# Shaping a Nanobody Against a Rotaria NHL Repeat Protein

The target is an NHL repeat-containing protein from Rotaria, possibly a single domain of it. Its site combines strands, loops and helical residues, with aromatic and aliphatic side chains among polar ones.

Target sequence: MFICDHNNKRVQRWLKNDTHGQTIIANISCWGLAMDKEGSLHVSDNEHRVTKWPSSQIVAGGHGQGPALNQLGQPVHLFVDEHKSVFVADALHNRVMQWPLGAKEGILVAGANEVDSTVDYLNSPTAVIVDHMGTIYVADYNNHRIVRWFNGSTSGHVIMAEQGVGIGIPQVPYPYDLAFDRQGNLYVTELLNSRIRMFPIDKISCVKRTCQKFVIS

The starting binder, a 123-residue nanobody: QLQLQESGPGLVKPSETLSLTCTVSGGPILGLLIIDSWIRQPPGKGLEWIGHIDHTRRTIYNPSLENRVTISVDTSKNQFSLKLSSVTAADTAVYYCARTEAPSPSSPITYYRGQGTLVTVSS

Residues are numbered sequentially along each chain, without an antibody scheme. All structures are computed, so every effect on binding is a prediction rather than a measurement.

Initially, binder loop CDR1 lies against target Trp31, Tyr141 and Tyr174, CDR2 hydrogen-bonds to target Ser124, Asn142 and Tyr174, and CDR3 spans target Cys4, Trp31, Tyr176 and Leu191. Each step modifies the incumbent, the best design so far.

## 1. S104R

With S104R, predicted binding is preserved. In CDR3, Ser104 rests against target Trp31. Arginine keeps that contact, reaches target Cys4 and hydrogen-bonds to its backbone. These additions bring no clear benefit, perhaps because ordering a flexible, charged side chain has a cost. The starting design remains the incumbent.

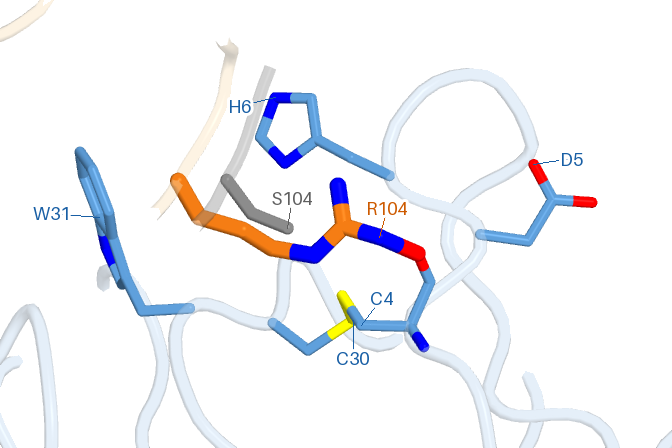
S104R, with the old side chain gray, the new one orange, and target residues including Cys4, His6 and Trp31 blue. Here and below, any dashes link polar atoms that lie close in one sampled model; the description keeps to bonds found in a majority of the models.

## 2. L33W, E101M and S104D

For L33W, E101M and S104D together, modelled affinity falls far below the incumbent's. Leu33 in CDR1 contacts target Trp31 and Tyr141, while in CDR3 Glu101 grazes target Leu191 and Ser104 meets target Trp31. The variant cannot be placed reliably. Crowding by tryptophan or a charge against an aromatic ring could contribute, but neither is isolated.

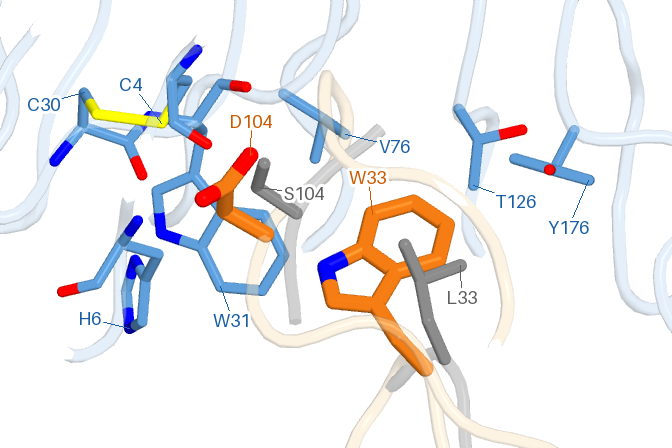
L33W and S104D, overlaid on the earlier pose, near target Cys4, Trp31 and Tyr176.

## 3. R58K, P103E and S106G

Given R58K, P103E and S106G, binding is expected to improve. In CDR3, Pro103 only brushes the target, whereas glutamate contacts and hydrogen-bonds to target Asn7, despite the like charge of target Asp5 nearby. Position 106 stays marginal, and Lys58 in CDR2 loses arginine's bond to the backbone of target Asn142.

Elsewhere, binder Ala102 and Ser107 engage target Tyr176, framework Trp49 meets target Ile169, and binder Pro105 leaves target Trp31. Removing proline and adding glycine may let CDR3 resettle, although no single change can take the credit. All three are carried forward.

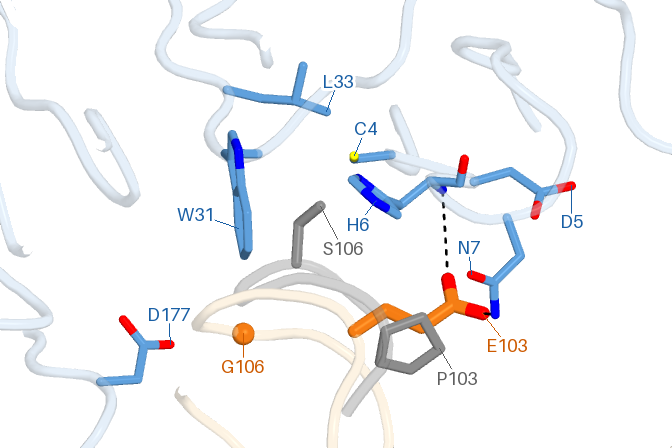
P103E and S106G near target Asp5, Asn7, Trp31 and Asp177.

## 4. G106H

The change G106H leaves predicted binding about the same. Glycine in CDR3 skims target Tyr176 and Asp177, and histidine forms a hydrogen bond to the latter. That bond may merely replace bonds to water. Glycine stays.

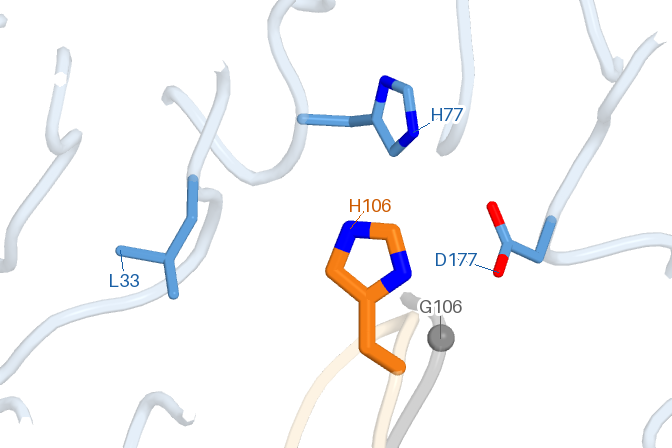
G106H beside target His77 and Asp177.

## 5. D54L, G106K and I109H

In the variant carrying D54L, G106K and I109H, predicted binding is greatly diminished. Asp54 in CDR2 hydrogen-bonds to target Tyr174, Gly106 makes little contact, and Ile109 in CDR3 sits against target Tyr176, Leu191 and Ser194. No dependable pose emerges. Leucine's side chain cannot hydrogen-bond and histidine brings polarity to a largely hydrophobic patch, so several causes are plausible.

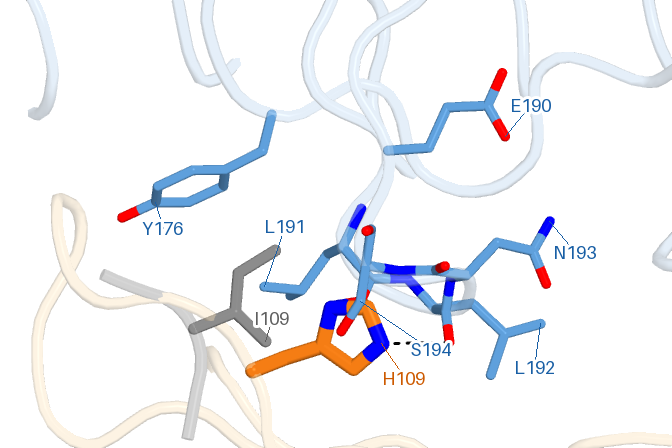
I109H among target Tyr176, Leu191 and Ser194.

## 6. I35Y, K58Q and I109F

Computed affinity with I35Y, K58Q and I109F declines steeply from the incumbent's. Ile35 in CDR1 nestles against target Tyr174, Leu191 and Leu192, binder Ile109 shares that Leu191, and binder Lys58 is peripheral. The new contacts cannot be resolved. Aromatic rings may be too large for the isoleucines' spaces, but this step cannot separate the changes.

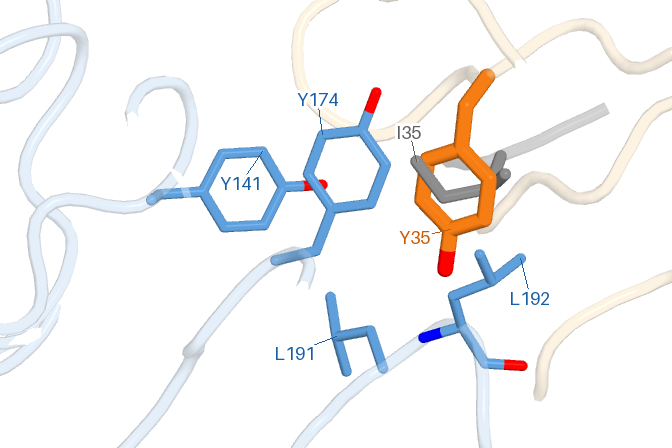
I35Y near target Tyr174, Leu191 and Leu192.

## 7. L32I, H55F and K58I

Given L32I, H55F and K58I, much weaker binding is expected. Leu32 in CDR1 contacts target Val76, Thr126 and Tyr141, with a backbone hydrogen bond to the last. In CDR2, His55 bonds to target Ser124, while Lys58 hardly engages. The variant has no trustworthy placement. Phenylalanine cannot make histidine's bond, and isoleucine's earlier branching may fit position 32 poorly.

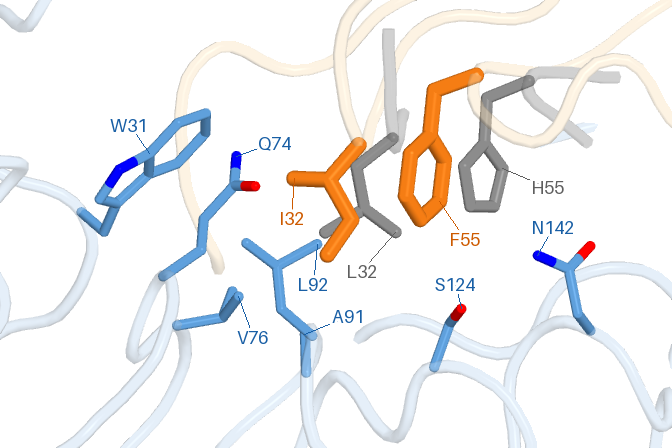
L32I and H55F near target Val76, Ser124 and Asn142.

## 8. I35W

A single change, I35W, brings a large predicted decline in binding. Isoleucine's fit against target Tyr174, Leu191 and Leu192 gives way to an uncertain pose. Here the effect belongs to one CDR1 position, suggesting a space too tight for a large ring, consistent with step 6.

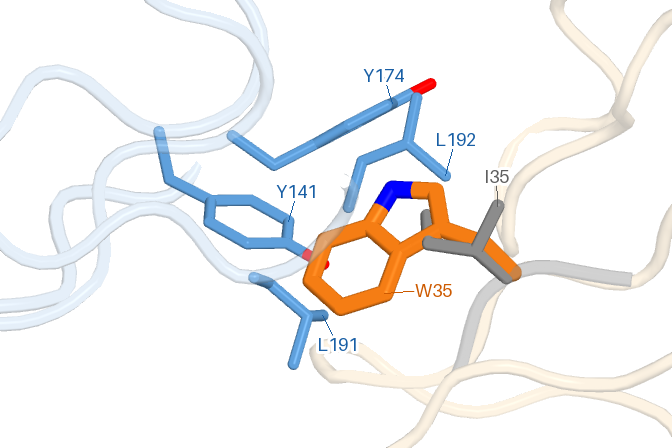
I35W, overlaid on the earlier pose, with target Tyr141, Tyr174, Leu191 and Leu192.

## 9. S107D

With S107D, predicted binding is diminished. This CDR3 position keeps its backbone hydrogen bond to target Tyr176, while binder His52 gains contact with target Leu192 and binder Gly106 bonds to target Asp177. The contacts do not explain the decline, and serine is retained.

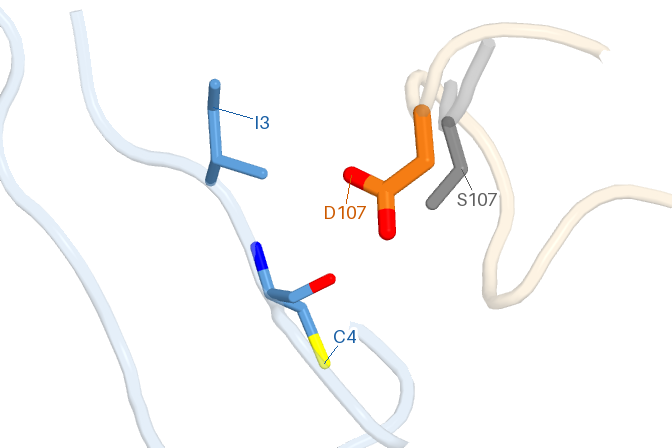
S107D beside target Ile3 and Cys4.

## 10. I109Y

Modelled affinity for I109Y drops far below the incumbent's. Isoleucine lies against target Tyr176, Leu191 and Ser194, whereas tyrosine yields no reliable arrangement. Histidine and phenylalanine here also accompanied large losses, so this CDR3 position probably needs a compact aliphatic side chain.

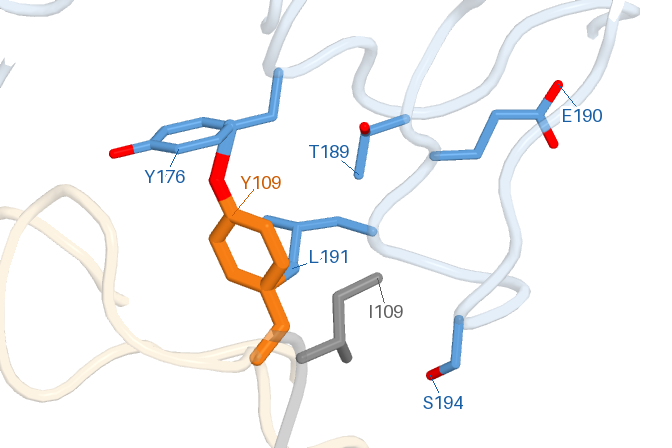
I109Y among target Tyr176, Leu191 and Ser194.

## 11. G106P

Given G106P, binding is expected to be essentially unaltered. Like glycine, proline only grazes target Tyr176 and Asp177. Other contacts shift: binder Ser104 gains a backbone bond to target Tyr176, for example, while the side chain of binder Leu32 trades target Tyr141 for Gln74. Gains and losses may cancel, and the incumbent stands.

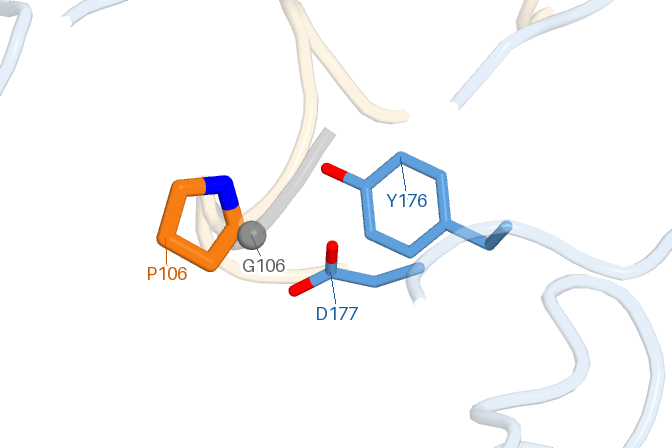
G106P beside target Tyr176 and Asp177.

## 12. D54N

The binder receives D54N, and the predicted outcome is improved binding. Asparagine in CDR2 keeps aspartate's packing and hydrogen bond with target Tyr174 and adds a bond to target Asn142, which binder His55 now also touches. An amide can donate hydrogen bonds as well as accept them, which probably suits these neutral partners without adding bulk. D54N joins the incumbent.

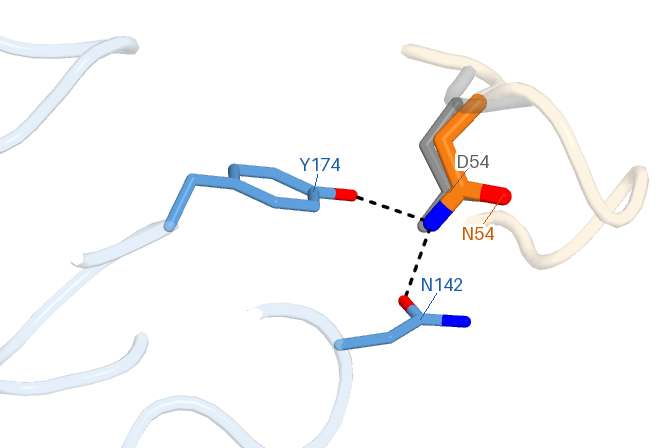
D54N with target Asn142 and Tyr174.

## 13. T100Q

In the T100Q variant, modelled binding is preserved. Threonine in CDR3 contacts target Leu191, while the longer glutamine instead meets target Leu192 and bonds to its backbone. Binder Trp49 loses target Ile169. The exchange appears even and is not kept.

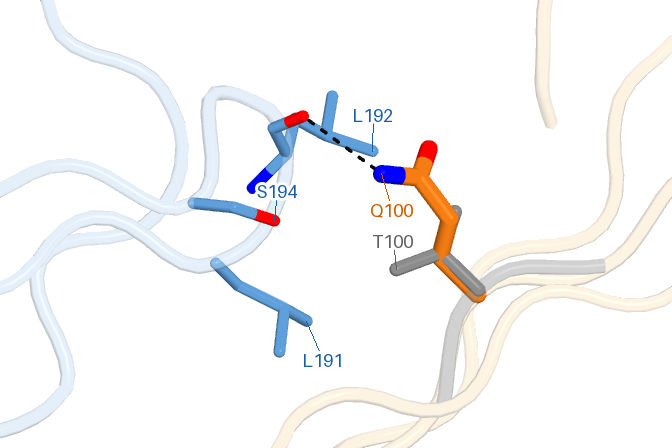
T100Q near target Leu191, Leu192 and Ser194.

## 14. L32P, L33F and T56S

Predicted affinity with L32P, L33F and T56S declines sharply from the incumbent's. Both CDR1 leucines lean on target Tyr141, and Thr56 in CDR2 bonds to target Asn142. No convincing pose is found. Proline restricts the backbone and lacks an amide hydrogen, and phenylalanine adds bulk, but their individual effects are unknown.

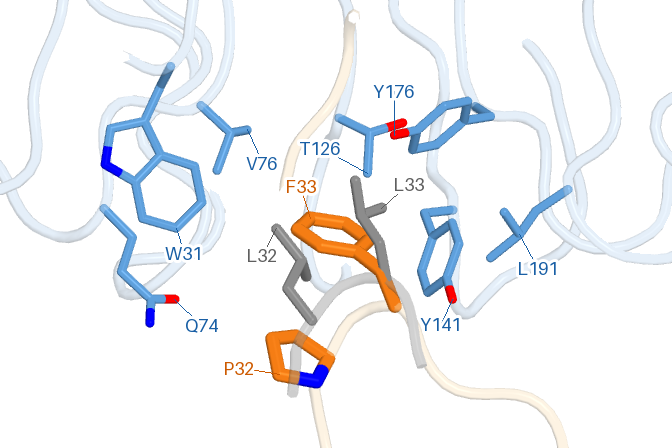
L32P and L33F near target Trp31, Val76, Tyr141 and Tyr176.

## 15. L33V, P105K and G106K

Given L33V, P105K and G106K, weaker binding is expected. Binder position 33 keeps target Tyr176 but exchanges Tyr141 for Trp31. In CDR3, Lys105 leaves proline's place against target Trp31, Val76 and His77 for Asn7, and Lys106 finds no steady partner. Binder Glu103 loses target Asn7, and binder Ser104 loses target Trp31. The pattern suggests a displaced loop, without identifying the change responsible.

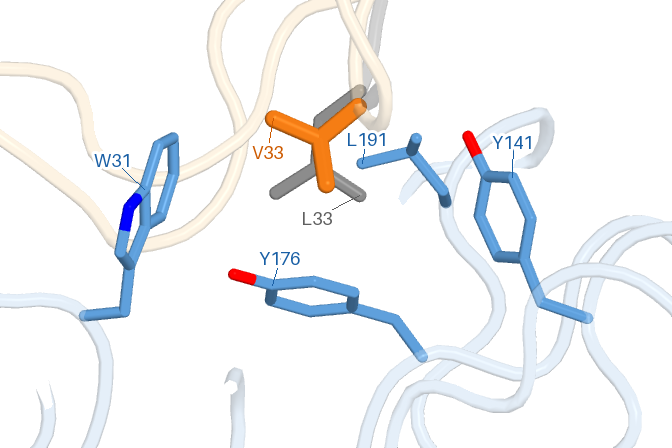
L33V among target Trp31, Tyr141 and Tyr176.

## 16. I60N

The change I60N makes no appreciable difference to predicted binding. Isoleucine in CDR2 touches target His144 and Pro170, whereas asparagine merely skirts target Gly168 and Tyr174. That packing seems to contribute little, and the incumbent is unchanged.

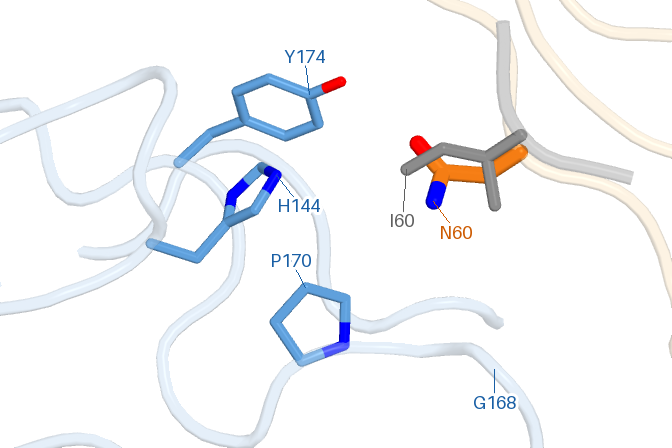
I60N near target His144, Gly168, Pro170 and Tyr174.

## 17. S104I

With S104I, predicted binding is enhanced. Serine contacts only target Trp31, but isoleucine covers target Cys4, His6 and Trp31, and neighbouring binder Pro105 gains target Thr126. Arginine reached Cys4 without benefit in an earlier background, so a compact hydrophobic group seems to suit this patch better than a long charged one. S104I is carried forward.

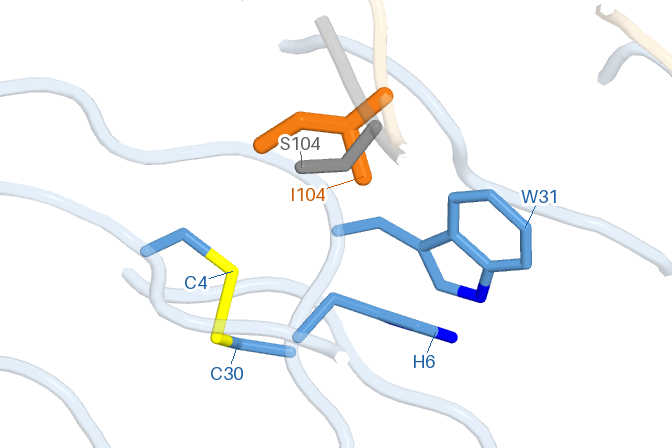
S104I with target Cys4, His6, Cys30 and Trp31.

## 18. T56H

Computed affinity for T56H falls below the incumbent's. Threonine in CDR2 hydrogen-bonds to target Asn142, and histidine bonds to target Ser124 instead. The two bonds appear unequal, perhaps because binder His55 already engages that serine in the incumbent. Threonine stays.

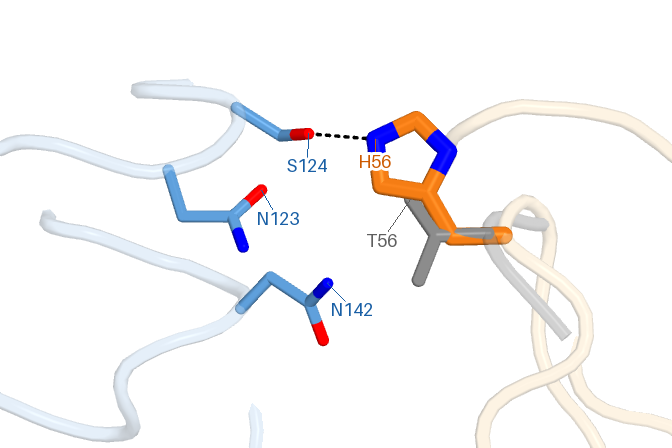
T56H near target Asn123, Ser124 and Asn142.

## The final design and what the target favors

The best design comes from step 17 and carries D54N, R58K, P103E, S104I and S106G. It is predicted to bind far better than the start, with moderate confidence in the modelled interface.

Final sequence: QLQLQESGPGLVKPSETLSLTCTVSGGPILGLLIIDSWIRQPPGKGLEWIGHINHTRKTIYNPSLENRVTISVDTSKNQFSLKLSSVTAADTAVYYCARTEAEIPGSPITYYRGQGTLVTVSS

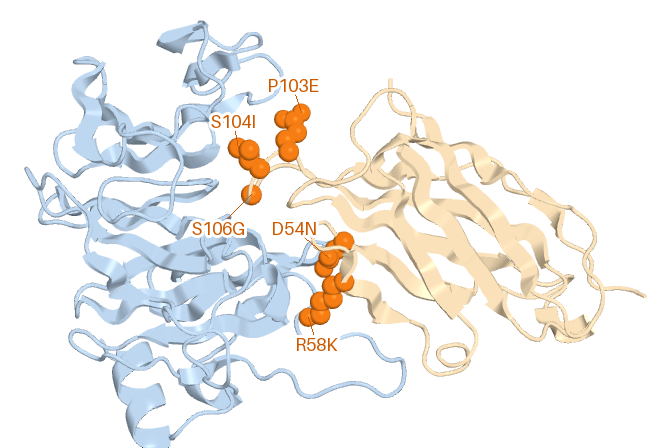
The final complex, with the target pale blue, the binder pale orange and side chains that differ from the start as orange spheres.

The predictions favor aliphatic binder side chains against the target's aromatic and hydrophobic surface: Leu32 and Leu33 on target Tyr141, Ile35 on target Tyr174 and Leu192, Ile104 on target Trp31, and Ile109 on target Tyr176 and Leu191. In CDR2 they favor polar residues, with His52, Asn54, His55 and Thr56 bonding to the target's Ser124, Asn142 and Tyr174. In CDR3, Glu103 and Pro105 are supported only by combined changes.

Binder positions 60, 100 and 106 tolerate the single changes tried. The predictions argue against aromatic rings at 35 and 109, aspartate at 107 and histidine at 56. An extra hydrogen bond alone often brings no predicted gain, so the side chain's size and polarity should suit its surroundings as well.